# Shaping an antibody against a DUF2187 domain

The surface this antibody Fv covers spans an acidic loop, a short helix and neighboring strands of a DUF2187 domain-containing protein from Lapidilactobacillus.

Target sequence: MEITAIKIGDQFKCQVKEDMDYHFTGEVEKIYEHAVLLHIIEHDARDNENVYELNNRIVVNCKQLSAIA

Starting antibody: VH: QVQLVQSGAEVKKPGSSVKVSCKASGGTASLYRVSWVRQAPGQGLEWMGWILAYDGSTNYAQKFQGRVIITADESSNTAYMELNSLKSEDTAVYYCAKRTYIIEEVDGYLHARLLTIWGQGTMVTVSS VL: DIVLTQTPLSLPVSLGDQASISCRSSQSLLDSDGYSRLHWYLQKPGQSPKLLIYKASYRLSGVPDRFSGSGSGTDFTLKISRVEAEDLGVYFCSQETEDSIVTFGAGTKLELK

Numbering runs sequentially along each chain. All structures and outcomes here are model predictions, with no binding measured. Each variant is built on the running best and compared with it.

## Between the loop and the helix

Heavy-chain Y101H, in CDR-H3, is predicted to gain a great deal of binding strength over the starting antibody. Tyrosine lies against target D19, N50, E53 and L54 and hydrogen-bonds to the D19 backbone. Histidine keeps all this and adds side-chain and backbone hydrogen bonds to E53, so its smaller, polar ring probably fits the site better. This variant becomes the running best.

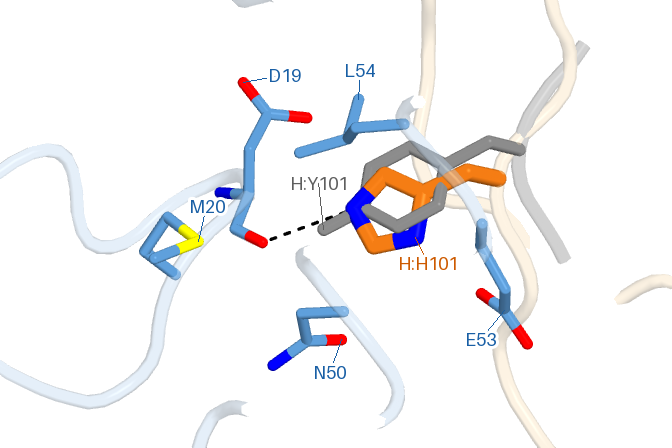
Heavy-chain Y101H, with the old side chain gray, the new one orange, and target D19, N50, E53 and L54 blue. Each close-up shows one of several predicted models, with close polar atoms joined by dashes; the text goes by what most predictions agree on, which may be fewer bonds.

## The strand face

Judged against the running best, heavy-chain Y109R + light-chain S32W confers greatly diminished predicted binding. In CDR-H3, Y109 rests on target L37, R57 and V59 and hydrogen-bonds to the L54 backbone; arginine contacts only target Y32 and V59. In CDR-L1, tryptophan trades serine's backbone hydrogen bond to target N61 for packing against A35 and N61. Either swap could be responsible.

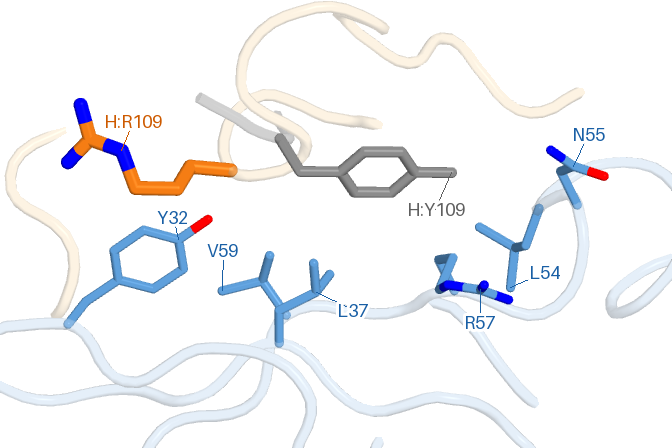
Heavy-chain Y109R with target Y32, L37, L54, R57 and V59.

## The helix and its surroundings

Scoring heavy-chain Y54R + H101Y suggests much poorer binding. The model cannot place this antibody reliably, so its new contacts are unknown. The swaps remove a CDR-H2 ring lying against target R46 and the histidine that bonds to E53. Undoing Y101H could explain the loss by itself, leaving the effect of Y54R unclear.

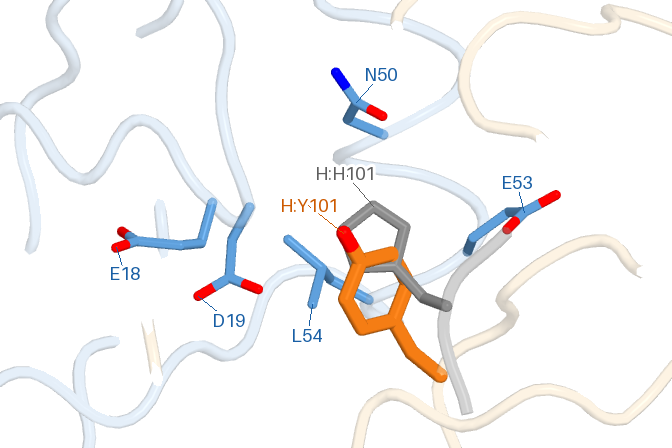
Heavy-chain H101Y with target D19, N50, E53 and L54.

The heavy-chain H101A + light-chain S32N variant is expected to lose much of the running best's strength. Again no dependable complex emerges. Alanine has neither histidine's bulk nor its hydrogen-bonding ring, a plausible cause, although the serine beside target N61 changes too.

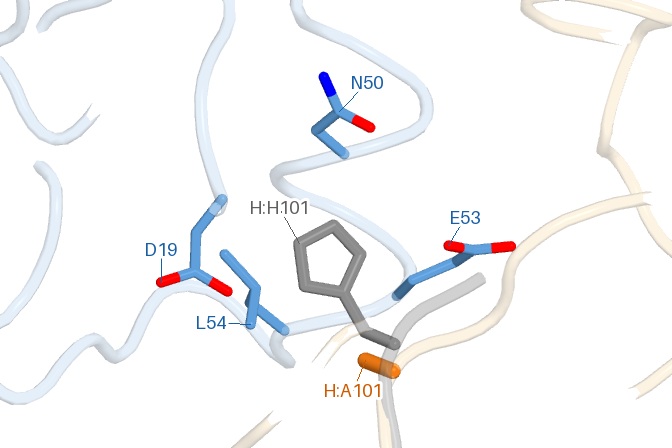
Heavy-chain H101A with target D19, N50, E53 and L54.

## Where the acidic loop meets the strands

Against the running best, heavy-chain H111Q + light-chain D33N confers improved predicted binding. In CDR-H3, glutamine preserves histidine's contacts with target L54, I58 and V59, including a hydrogen bond to the V59 backbone, and also reaches D19 to hydrogen-bond with it. In CDR-L1, aspartate only grazes target N61, whereas asparagine hydrogen-bonds to it. Both amides find partners, so the credit cannot be divided. Both swaps are carried forward.

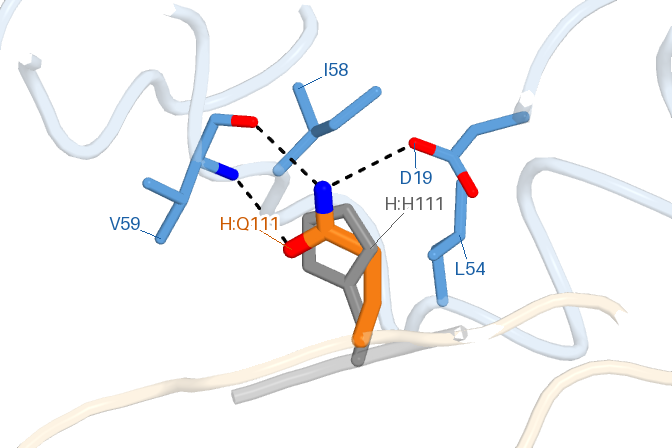
Heavy-chain H111Q with target D19, L54, I58 and V59.

Modelling heavy-chain R113V + light-chain S32P points to far poorer binding. The CDR-H3 arginine forms a salt bridge with target D21 and hydrogen-bonds to N50 and the backbone of K17 and E18. Valine's side chain can do none of this, while proline may distort CDR-L1 near target N61. With the docking uncertain, both explanations remain inferences.

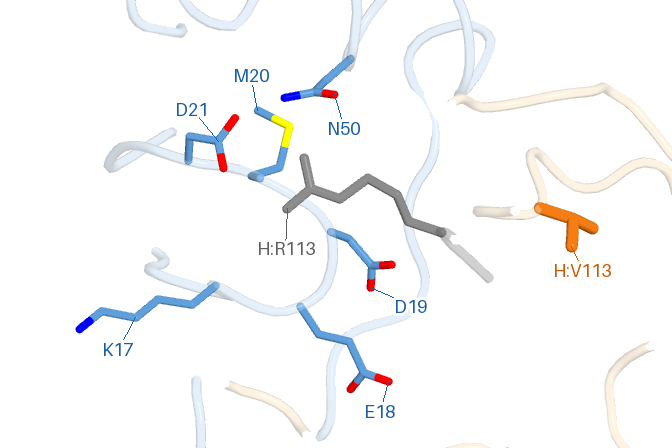
Heavy-chain R113V, laid onto the earlier design's pose, with target K17, E18, D19, D21 and N50.

The heavy-chain H101Q + A112E variant binds far more weakly in the prediction. Glutamine may not reproduce the fit of histidine's ring against the target helix. Glutamate replaces a CDR-H3 alanine that just brushes target D19, potentially bringing like charges together. The model finds no trustworthy arrangement to check either idea against.

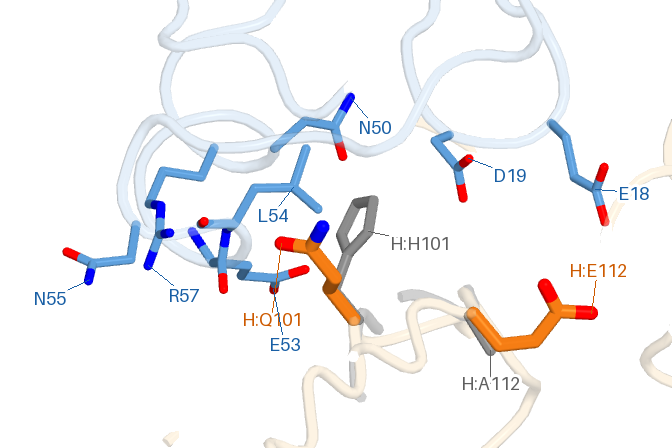
Heavy-chain H101Q + A112E, laid onto the earlier design's pose, with target E18, D19, N50, E53 and L54.

Heavy-chain A112R alone also confers sharply diminished computed binding. A positive charge might seem suited to target E18 and D19, but arginine only skims them and forms no salt bridge. Heavy-chain Y32 meanwhile loses hydrogen bonds to target D21 and the R46 backbone. The contacts do not clearly explain so large a drop; the position may have little room.

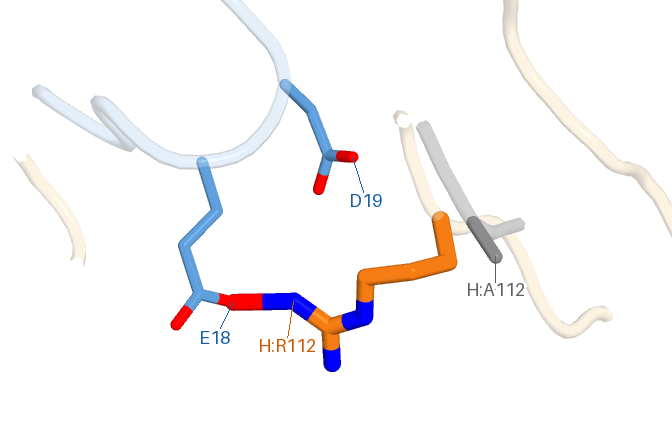
Heavy-chain A112R with target E18 and D19.

## CDR-H3 along the strands

Scoring heavy-chain Y109F suggests essentially unchanged binding. Phenylalanine keeps the packing against target L37, R57 and V59 but gives up hydrogen bonds to the L54 and R57 backbone. The hydroxyl therefore appears dispensable. The running best retains tyrosine.

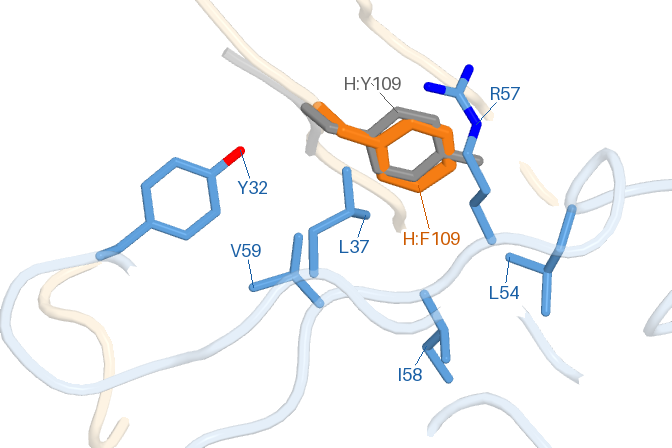
Heavy-chain Y109F with target L37, L54, R57 and V59.

The heavy-chain L31I + G108A variant gains predicted strength over the running best. Neither leucine nor isoleucine at 31, in CDR-H1, makes lasting contact with the target. At 108, in CDR-H3, glycine hardly reaches target Y32, while alanine's methyl group settles against it. That packing, or a stiffer loop, could explain the gain, though neither swap is tested alone. Heavy-chain Y32 again loses its hydrogen bonds to target D21 and R46, so they seem inessential. Both swaps join the running best.

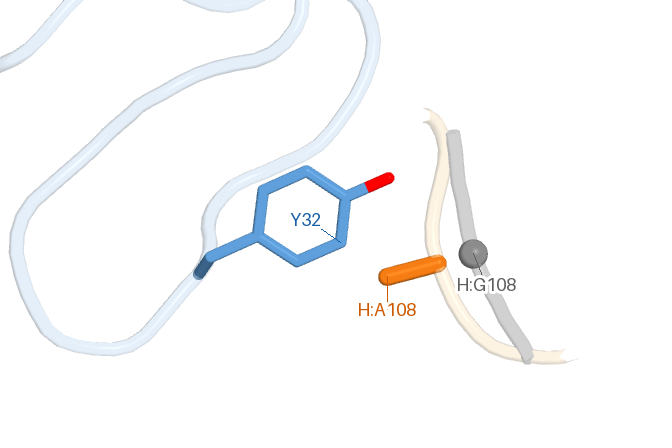
Heavy-chain G108A with target Y32.

## Around the acidic loop

Judged against the running best, light-chain R37I confers no real change in predicted binding. This CDR-L1 arginine forms a salt bridge with target E18, whereas isoleucine makes no persistent contact. The bridge seems to contribute little, as is common where water competes for charged groups. The swap is not kept.

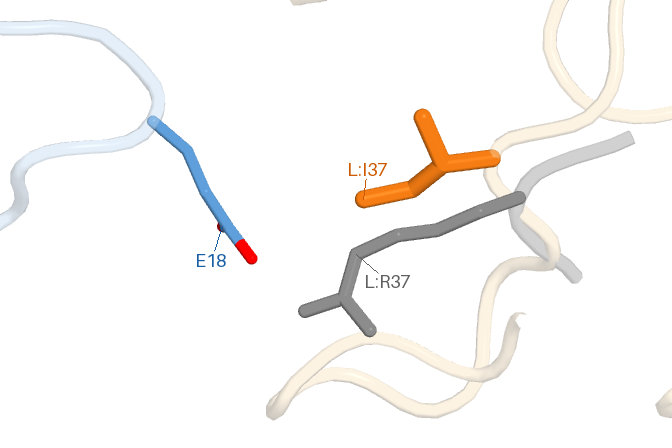
Light-chain R37I with target E18.

Modelling heavy-chain Q111F + R113S suggests much poorer binding. No convincing bound position is found. Phenylalanine lacks the amide that bonds to target D19, and serine has neither arginine's reach nor its charge for pairing with D21. Both swaps strip polar contacts from the acidic loop, and their shares of the loss are unknown.

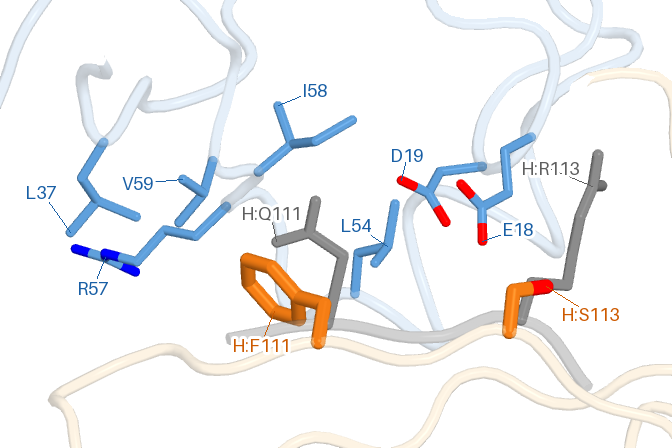
Heavy-chain Q111F + R113S with target E18, D19, L54, I58 and V59.

The heavy-chain E105L + light-chain R37E variant loses modelled strength against the running best. Glutamate at 105, in CDR-H3, only grazes target R57, and neither new residue holds a target contact. The E18 salt bridge disappears, but R37I shows that this alone is tolerated. Repulsion from E18 or the change at 105 may be responsible; the contacts do not settle it.

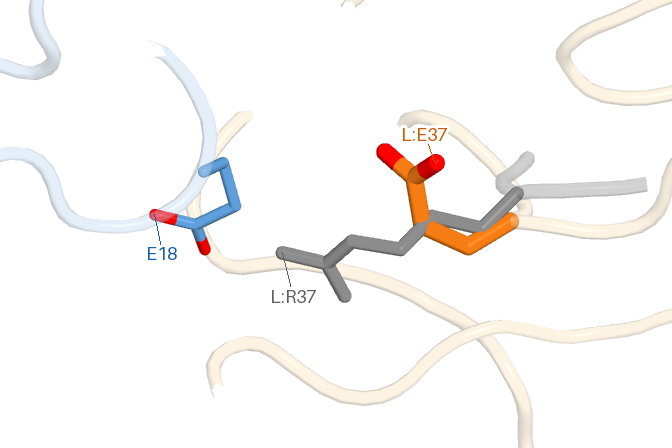
Light-chain R37E with target E18.

## The edges of the interface

Relative to the running best, heavy-chain S30D + light-chain S32E leaves expected binding about the same. In CDR-H1, aspartate replaces a hydrogen bond to target E49 with a nearby like charge. Light-chain E32 loses serine's side-chain hydrogen bond to target N61 but keeps the backbone bond and packing. New contacts, including a salt bridge from heavy-chain R33 to target D47, may compensate. Neither swap is kept.

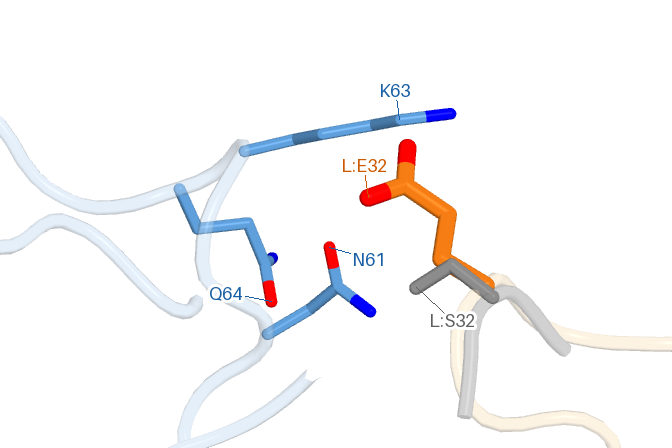
Light-chain S32E with target N61, K63 and Q64.

## The strand face and CDR-H2

Scoring heavy-chain Y109G suggests far poorer binding. Tyrosine covers target L37, R57 and V59, while glycine scarcely reaches V59. Nearby, heavy-chain A108 loses contact with target Y32, and heavy-chain Q111 no longer rests against D19 and I58. Since phenylalanine is tolerated, the ring is probably what matters, both covering the strands and supporting its neighbors.

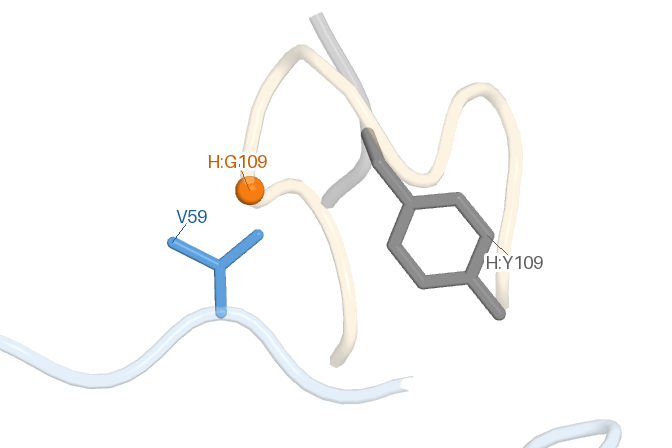
Heavy-chain Y109G with target V59, the old binder laid onto the new pose.

The heavy-chain L52D + Y109F variant is predicted to be far weaker than the running best. In CDR-H2, leucine lies against target D21; aspartate loses that contact and only brushes Y22. Phenylalanine now sits against target A35 and V59, having left L37 and R57. Y109F was neutral earlier, so suspicion falls on placing an acid near D21, although that earlier variant lacked L31I + G108A.

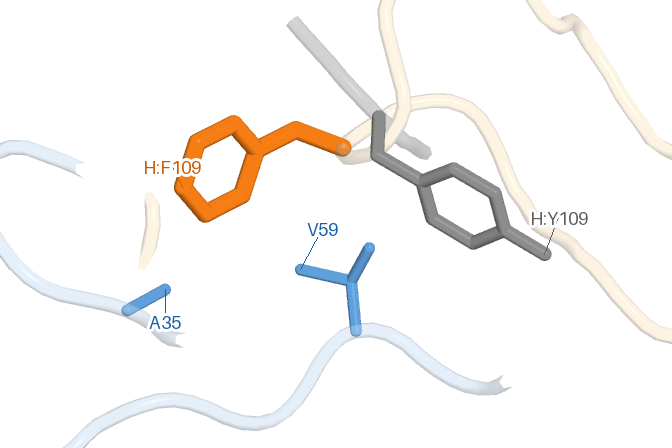
Heavy-chain Y109F with target A35 and V59, the old binder laid onto the new pose.

## The whole interface

The overall best carries heavy-chain L31I, Y101H, G108A and H111Q with light-chain D33N. It is predicted to bind far better than the starting antibody, and its interface is modelled with confidence.

Final antibody: VH: QVQLVQSGAEVKKPGSSVKVSCKASGGTASIYRVSWVRQAPGQGLEWMGWILAYDGSTNYAQKFQGRVIITADESSNTAYMELNSLKSEDTAVYYCAKRTHIIEEVDAYLQARLLTIWGQGTMVTVSS VL: DIVLTQTPLSLPVSLGDQASISCRSSQSLLDSNGYSRLHWYLQKPGQSPKLLIYKASYRLSGVPDRFSGSGSGTDFTLKISRVEAEDLGVYFCSQETEDSIVTFGAGTKLELK

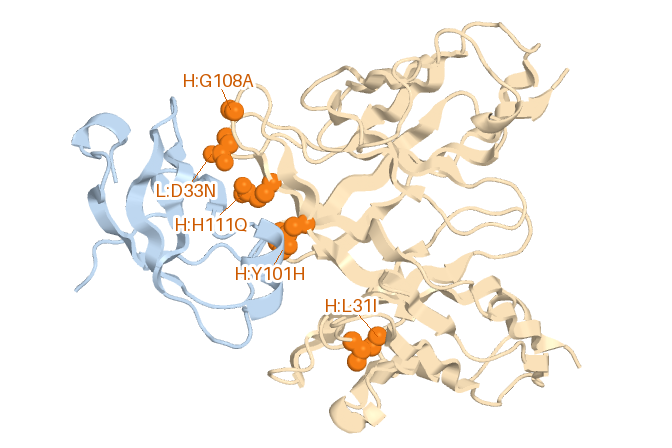
The final complex, with the target pale blue, the binder pale orange and the side chains that differ from the start as orange spheres.

The predictions favor an interface carried by CDR-H3. The clearest preferences, isolated by single swaps, are heavy-chain histidine over tyrosine at 101, bonding to target E53, and an aromatic ring at 109, covering target L37, R57 and V59. Paired swaps also support heavy-chain glutamine at 111 for target D19, arginine at 113 for D21 and the loop backbone, alanine at 108 against target Y32, and light-chain asparagine at 33 for N61.

Heavy-chain 30 and light-chain 32 and 37 appear to tolerate some changes. The predictions argue against removing the ring at heavy-chain 109, putting long charged side chains at 112, and, less certainly, placing an acid at 52. Charge complementarity alone is not enough: this acidic surface appears to reward side chains that fit closely and reach a hydrogen-bonding partner.